Antibody mutations against a DNA-binding protein

The target is a DNA-binding protein, or possibly one domain of it.

Target sequence: MTVNRKELARRIAHTGGYNIGDVERILEIYEDVVVTALLSGEEIKHGKLHKIILQELPVKKAFDGLNKKYFVREAKRVPKYKPLTRITDIELPAKEE

Starting antibody Fv: VH: QVQLQQSGAELVKPGASVKLSCKASGYTFIMYGIYWVKQRPGQGLEWIGEIGTLFDIKNFNEKFKSKATLTVDKSSSTAYMQLSSLTSEDSAVYYCTRVGGEDYWGQGTLVTVSA VL: DIQMTQSPASLSVSVGETVTITCRASENINGYLAWYQQKQGKSPQLLVYAADNLADGVPSRFSGSGSGTQYSLKINSLQSEDFGSYYCQHEGRFPATFGGGTKLEIK

Modelled complex:
Amino acid sequence: MTVNRKELARRIAHTGGYNIGDVERILEIYEDVVVTALLSGEEIKHGKLHKIILQELPVKKAFDGLNKKYFVREAKRVPKYKPLTRITDIELPAKEE
Amino acid sequence: QVQLQQSGAELVKPGASVKLSCKASGYTFIMYGIYWVKQRPGQGLEWIGEIGTLFDIKNFNEKFKSKATLTVDKSSSTAYMQLSSLTSEDSAVYYCTRVGGEDYWGQGTLVTVSA
Amino acid sequence: DIQMTQSPASLSVSVGETVTITCRASENINGYLAWYQQKQGKSPQLLVYAADNLADGVPSRFSGSGSGTQYSLKINSLQSEDFGSYYCQHEGRFPATFGGGTKLEIK
């Protein structure tokens, strides 16, 4: 089973005694807030679950095989997930078969 | 294995109170909610109320707000529902249900209110 | 409170037929709807959660569908063990009310 946003909202709501619709709205807003922060050059640290850093990619001379020419890829920053201890400490028994 | 074991059948007099129990096992009790359901003989299901076990936040059907009291004992992983001022309309089977993830139902407790 | 209108209230059908049960909510419940089966003298059992997700161990002849305010449970190729009562329940907001139920009888 894959736990999607709707199921996460349902589980949070029942654990805490909250309205599911409110929790789902909050999780939706969370997605937008995270993206907006990253676009502003800010990084995310979500407790001990994970962080999202902005990794530097330097200027690179690259080859365009289609046009048989070199071009310059500009320096940029891209988001990258890093797990934290609540994730890295998880061990499950191996699946059988 | 997830189990909800409900207390035994109750025979009570009008005007009395009764406290029903629902002992949970096989999972982390505070990570799931518990709600209660009433079913009169030959009738449908009525949602009574729910308790969010982590913070003890309660939500009731308005119809039952003055009738039912929901509590939990985290140390024994047990949920309770107390029904007050019993009348014949309260005679029913009462279920407890774990919610959040897969739902699991207790076996039900028959309450009979008889003079 | 959100009102749940379940139909039909009862249905008499033969083994092998296809059955559709519907629930209408008075407000948008955003797919937070479950279907339960209850056999006489037993606790309800989950069939479908979140409108269209089959619970573990439920036969594939059962399916749920719908969105917004309109939801359906479909049983293809009805089997003799499928008779009993069926209930929808919303979780759109508190109170999480049930539909009135559908009694499914073998003709």

The site spans a helical face bearing Lys6, Arg10, His14 and Thr15, a loop from Gly17 to Asn19, and a helix bearing Ile20 and Glu24. Antibody residues are marked heavy or light and numbered sequentially along each chain; unmarked residues are the target's.

All structures and outcomes here are computed, not measured in an assay. Each step is compared with the parent sequence, the best design so far, which changes only where stated.

Step 1. Problem: What does heavy G101N do in CDR-H3? Solution: The variant is less likely to bind, by the model. Heavy Gly101 hydrogen-bonds to Arg10 through its backbone, and the variant has no reliable structure to show what asparagine changes.

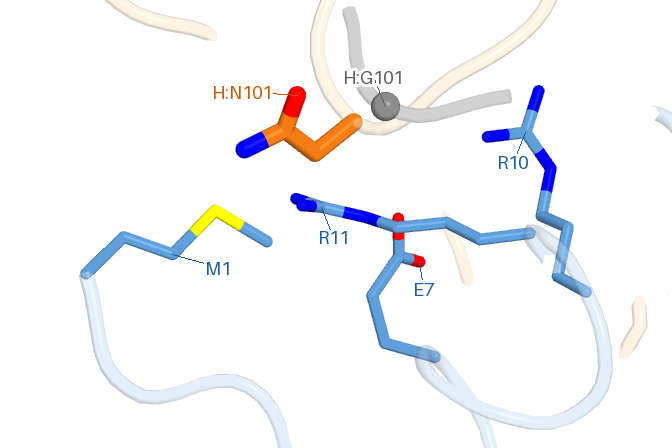
Heavy G101N overlaid on the parent pose near Glu7, Arg10 and Arg11, with old side chains gray, new ones orange and target residues blue. Throughout, dashed lines are the polar contacts of just the one model drawn; the discussion ignores those that don't recur across predictions.

Step 2. Problem: How do light Y49R (framework) and E91N (CDR-L3) fare? Solution: They are computed to be unfavorable, and placement becomes uncertain. In the parent, light Tyr49 rests against Met1, while light Glu91 salt-bridges Arg10 and hydrogen-bonds to His14. Neutral asparagine cannot form that bridge, a plausible cost.

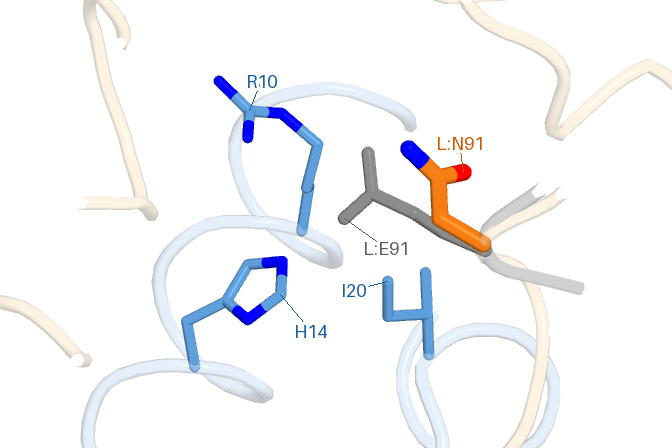
Light E91N with Arg10, His14 and Ile20.

Step 3. Problem: What follows from heavy G52A and L54P in CDR-H2? Solution: The modelled interaction gets weaker, with no dependable pose. Heavy Gly52 lies beside His14 through Gly17, and heavy Leu54 shares a backbone hydrogen bond with Thr15. Added bulk or proline's missing amide hydrogen could disturb this fit.

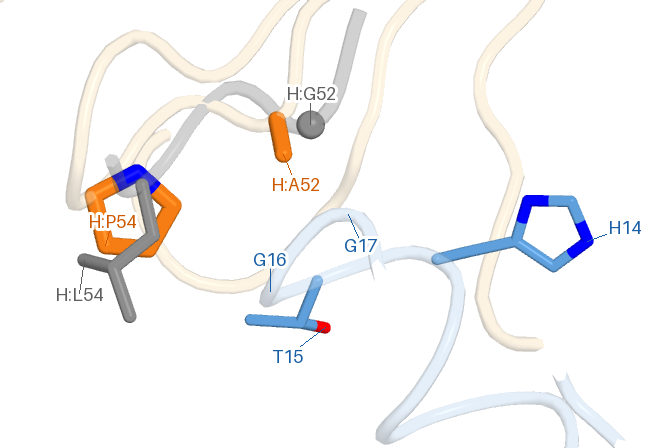
Heavy G52A and L54P beside His14 through Gly17.

Step 4. Problem: What about heavy T53I and I57R in CDR-H2? Solution: They are predicted to be advantageous and enter the parent sequence. Heavy position 53 only grazes Thr15 either way. Heavy Arg57 keeps isoleucine's packing on Gly17 and Tyr18, reaches Gly16 and hydrogen-bonds to the Gly17 backbone. Arginine's long donor side chain may explain the gain, though neither mutation is tested alone.

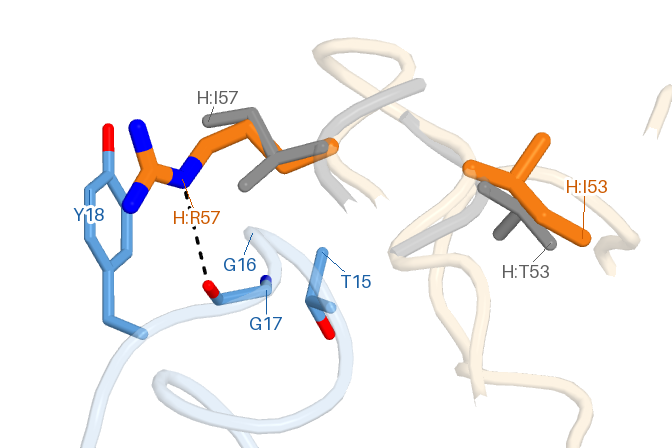
Heavy T53I and I57R beside Thr15 through Tyr18.

Step 5. Problem: How does heavy G33S in CDR-H1 affect the complex? Solution: It is predicted to destabilize it greatly, leaving no trustworthy pose. Heavy Gly33 bonds backbone to backbone with His14, an approach that may leave no room for a side chain.

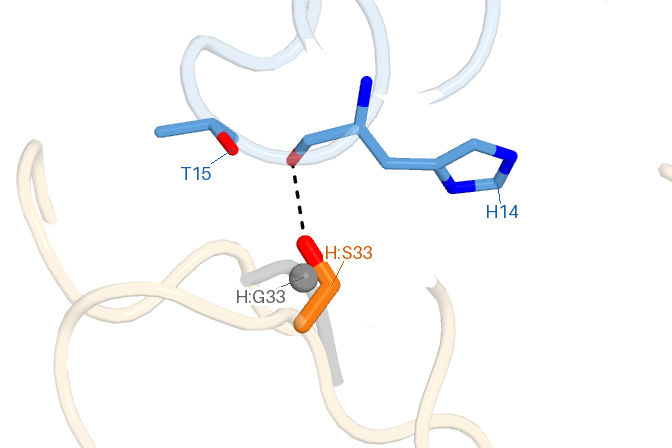
Heavy G33S with His14 and Thr15.

Step 6. Problem: What happens with heavy G100Q (CDR-H3) and light Y32W (CDR-L1)? Solution: The pair is predicted to be damaging. Heavy Gln100 adds hydrogen bonds to Thr15 and the Arg11 backbone. Light Trp32 retains tyrosine's packing on Lys6, Ile20 and Glu24 and its bond to Glu24. Heavy Gly101 switches its bond from Arg10 to Glu7, but the contacts do not clearly explain the decline.

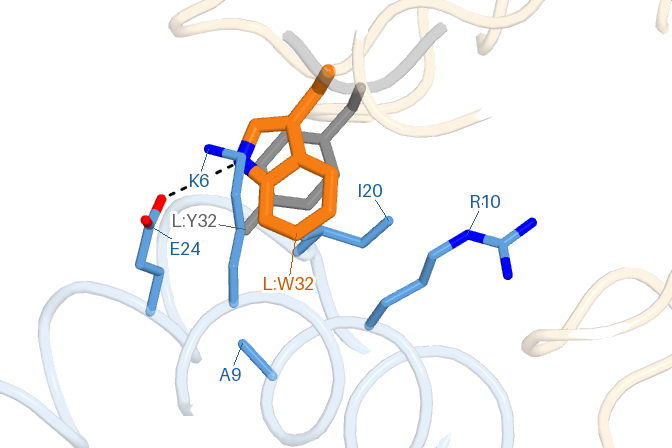
Light Y32W with Lys6, Arg10, Ile20 and Glu24.

Step 7. Problem: What is the effect of heavy G101E? Solution: The modelled interaction weakens. Glutamate gains a salt bridge to Arg11, but this position's bond to Arg10 disappears, as does the backbone bond between heavy Leu54 and Thr15. The new charge pair may come at the expense of fit elsewhere.

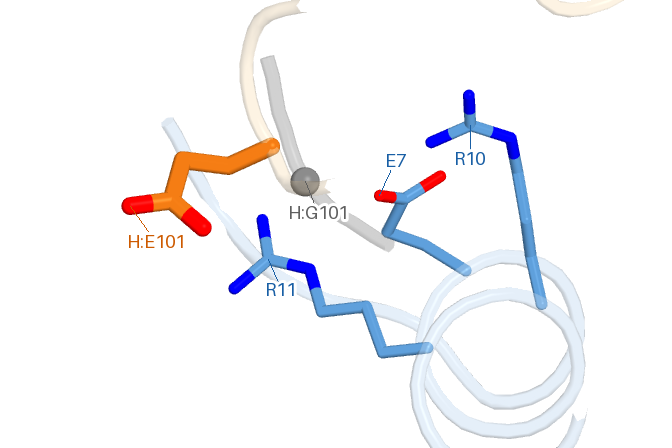
Heavy G101E with Glu7, Arg10 and Arg11.

Step 8. Problem: How do heavy G100S and light Y32G compare with the parent? Solution: This variant is much less likely to bind, by the model, and cannot be placed reliably. Heavy Gly100 has little contact to lose, so removing the light Tyr32 ring is the likelier cause.

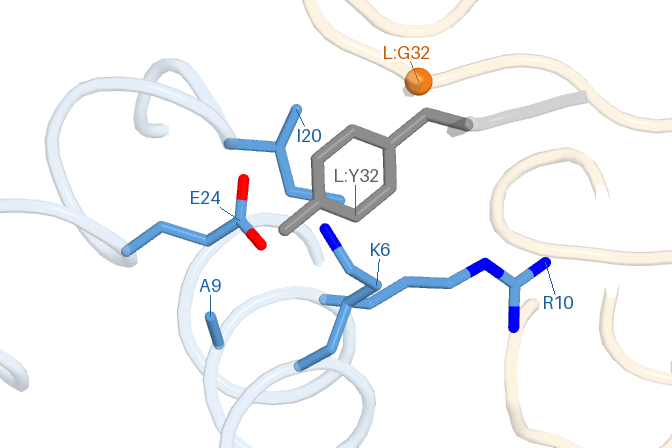
Light Y32G with Lys6, Ile20 and Glu24.

Step 9. Problem: What does heavy G101N do in the current parent? Solution: It is computed to be highly unfavorable. As in step 1, no reliable structure shows what becomes of the backbone bond to Arg10.

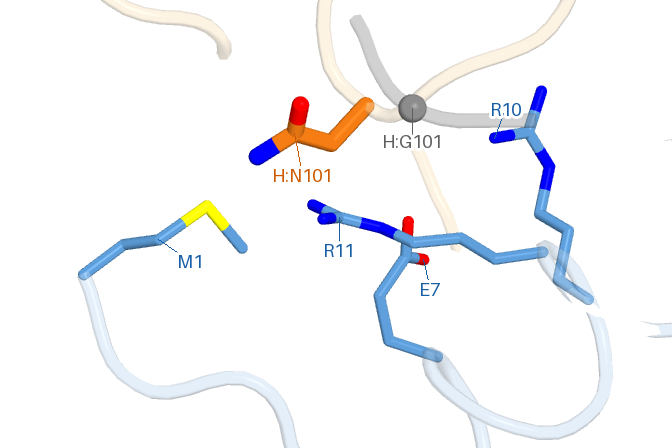
Heavy G101N overlaid on the parent pose near Glu7, Arg10 and Arg11.

Step 10. Problem: What comes of heavy G52D with light Y32F? Solution: The modelled interaction gets far weaker and the pose is unresolved. Aspartate may crowd the turn around Gly16, while phenylalanine lacks the hydroxyl for bonding to Glu24. Either could be responsible.

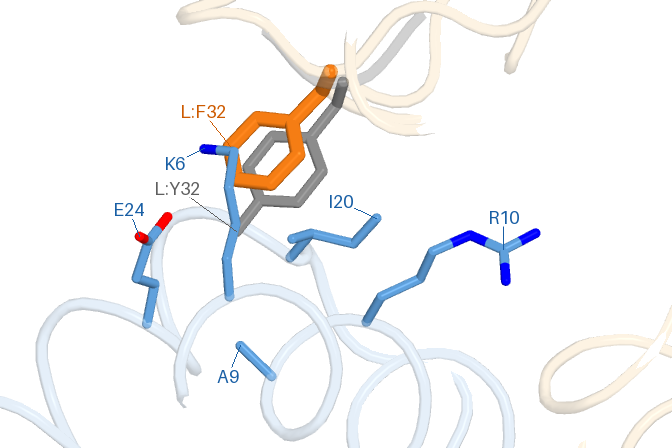
Light Y32F overlaid on the parent pose near Lys6, Ile20 and Glu24.

Step 11. Problem: What does heavy I30H do in CDR-H1? Solution: It is predicted to be tolerated, without gain. Both side chains merely brush Thr15, suggesting a peripheral position.

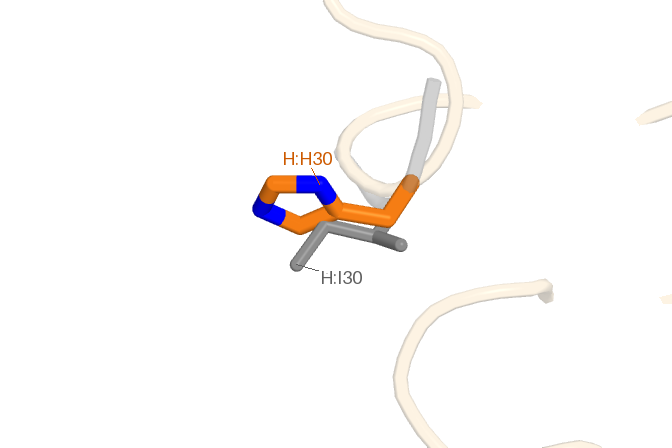
Heavy I30H, with no target residue close enough to draw.

Step 12. Problem: How do light E91P and F94Y in CDR-L3 fare? Solution: They are predicted to be severely damaging, with no settled pose. Proline removes the carboxylate that engages Arg10 and His14, probably the larger disruption. Tyrosine adds a hydroxyl to the ring lying against Gly17 and Tyr18.

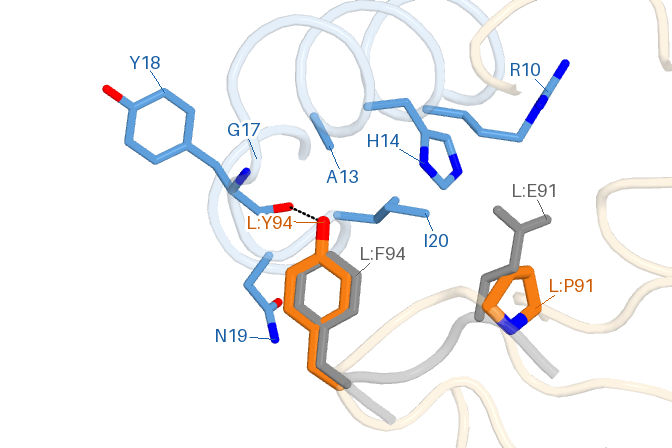
Light E91P and F94Y with Arg10, His14, Gly17 and Tyr18.

Step 13. Problem: What about light G31L (CDR-L1) with light Y49R? Solution: Predicted binding is essentially unchanged, so the parent stays. Light Leu31 gains packing on Lys6, while light Arg49 loosens the Met1 contact. Tolerance of Y49R here hints that light E91N caused the decline in step 2.

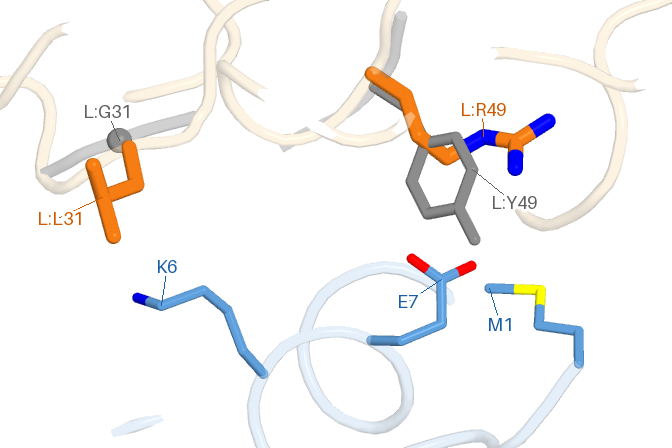
Light G31L and Y49R with Met1, Lys6 and Glu7.

Step 14. Problem: What does light Y32S do alone? Solution: The complex is predicted to be strongly destabilized, and its geometry is uncertain. Serine keeps a hydroxyl but probably cannot reach Glu24 or replace the ring's packing on Lys6 and Ile20.

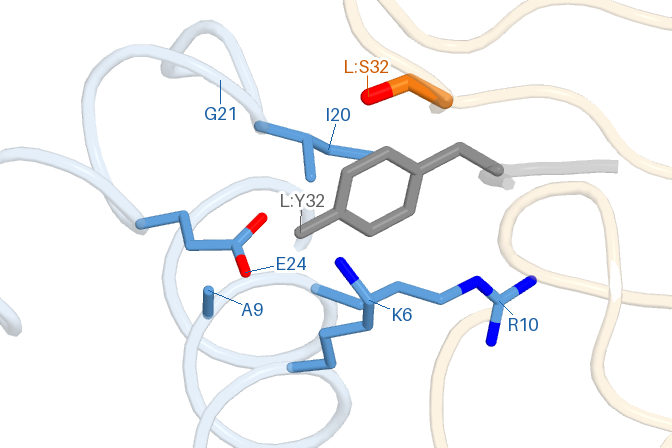
Light Y32S with Lys6, Ile20 and Glu24.

Step 15. Problem: What follows from light G92Y and R93Y in CDR-L3? Solution: They are computed to be favorable and join the parent sequence. Both positions previously made little contact. Light Tyr92 packs against Ile20 and Gly21, bonds backbone to backbone with both, and hydrogen-bonds to Glu24. Light Tyr93 covers Asn19 and Gly21 and hydrogen-bonds to Asp22 and Arg25. Flat rings with polar tips appear to suit this helix end.

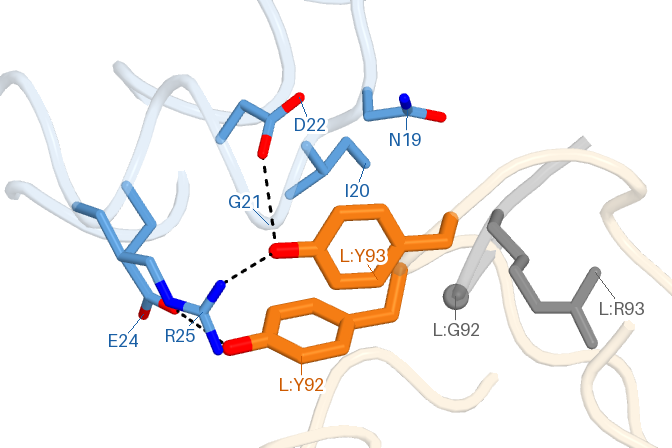
Light G92Y and R93Y beside Asn19 through Asp22, Glu24 and Arg25.

Step 16. Problem: How does heavy L54Y change things? Solution: The modelled interaction gets stronger, and the mutation is carried forward. Tyrosine preserves leucine's packing and backbone bond with Thr15, and heavy Ile53 gains its own backbone bond there. The ring may help seat CDR-H2.

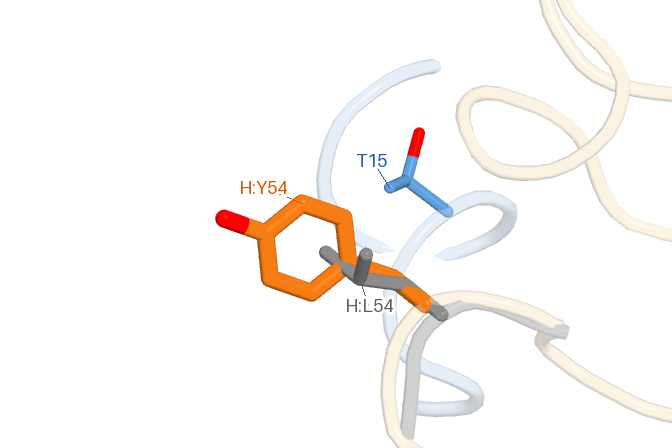
Heavy L54Y with Thr15.

Step 17. Problem: What happens with heavy G101N and D103T in CDR-H3? Solution: The pair is predicted to be roughly neutral, and the parent stays. Heavy Asn101 keeps the backbone bond to Arg10. Threonine forfeits the heavy Asp103 salt bridge, while light Tyr32 gains packing on Arg10. Asparagine's effect seems to depend on the surrounding sequence.

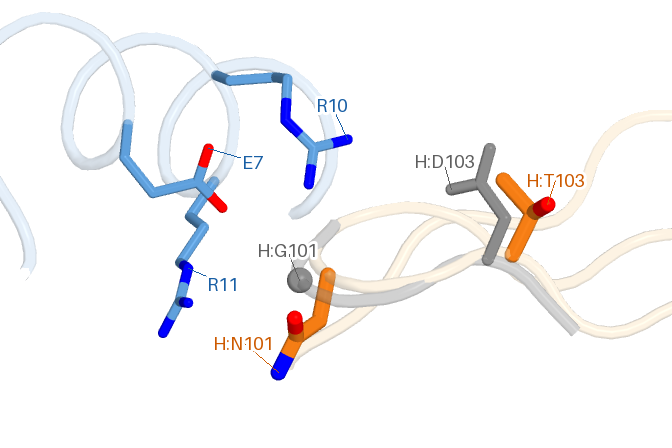
Heavy G101N and D103T with Glu7, Arg10 and Arg11.

Step 18. Problem: How do heavy G52F and R57L fare? Solution: The variant is far less likely to bind, by the model. Phenylalanine packs on His14 and Gly17, but leucine loses arginine's bonds to the Gly16 and Gly17 backbone. Heavy Ile53 and Tyr54 also lose their Thr15 bonds, suggesting that CDR-H2 is displaced.

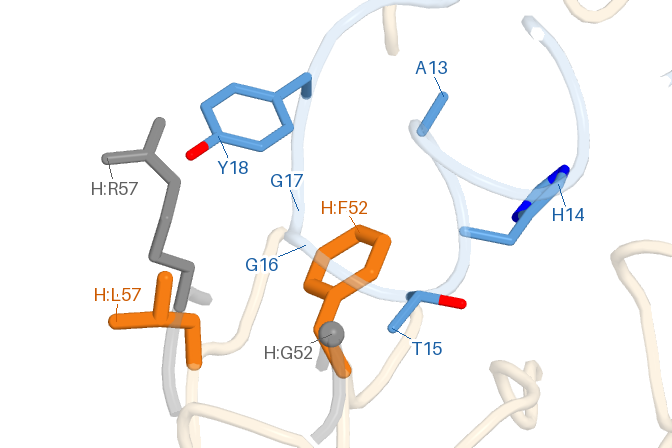
Heavy G52F and R57L beside His14 through Tyr18.

The best design comes from step 16 and carries heavy T53I, L54Y and I57R with light G92Y and R93Y. It is predicted to be much more likely to bind than the start, with moderate confidence in the modelled interface.

Final sequence: VH: QVQLQQSGAELVKPGASVKLSCKASGYTFIMYGIYWVKQRPGQGLEWIGEIGIYFDRKNFNEKFKSKATLTVDKSSSTAYMQLSSLTSEDSAVYYCTRVGGEDYWGQGTLVTVSA VL: DIQMTQSPASLSVSVGETVTITCRASENINGYLAWYQQKQGKSPQLLVYAADNLADGVPSRFSGSGSGTQYSLKINSLQSEDFGSYYCQHEYYFPATFGGGTKLEIK

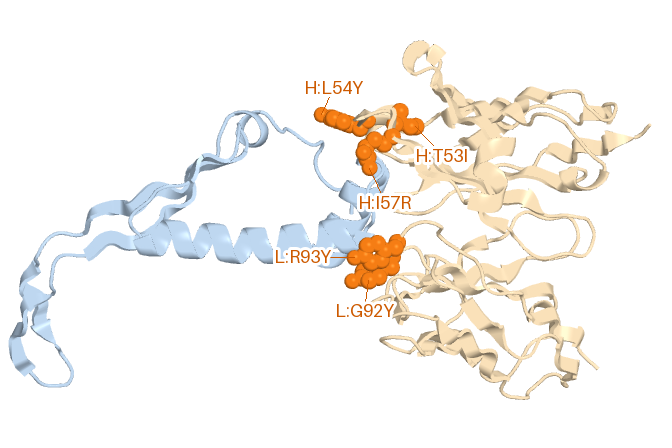
The final complex, with the target pale blue, the antibody pale orange and mutated side chains as orange spheres.

The predictions favor a close backbone fit around His14 through Gly17: glycine at heavy 33 and probably heavy 52, tyrosine at heavy 54, and a long hydrogen-bond donor such as arginine at heavy 57. Along the surface from Lys6 to Ile20 and Glu24, they favor tyrosine at light 32, with the tyrosine pair at light 92 and 93 covering the neighboring helix end. Arg10 and His14 appear to want acidic light Glu91, although its replacements are only tested in pairs.

The predictions argue against small side chains at light 32 and, less directly, proline at heavy 54 or light 91. Glycine is the safest choice at heavy 101, while heavy 30 and light 49 appear more permissive. Extra contacts are no guarantee of gain, particularly when existing backbone hydrogen bonds are lost.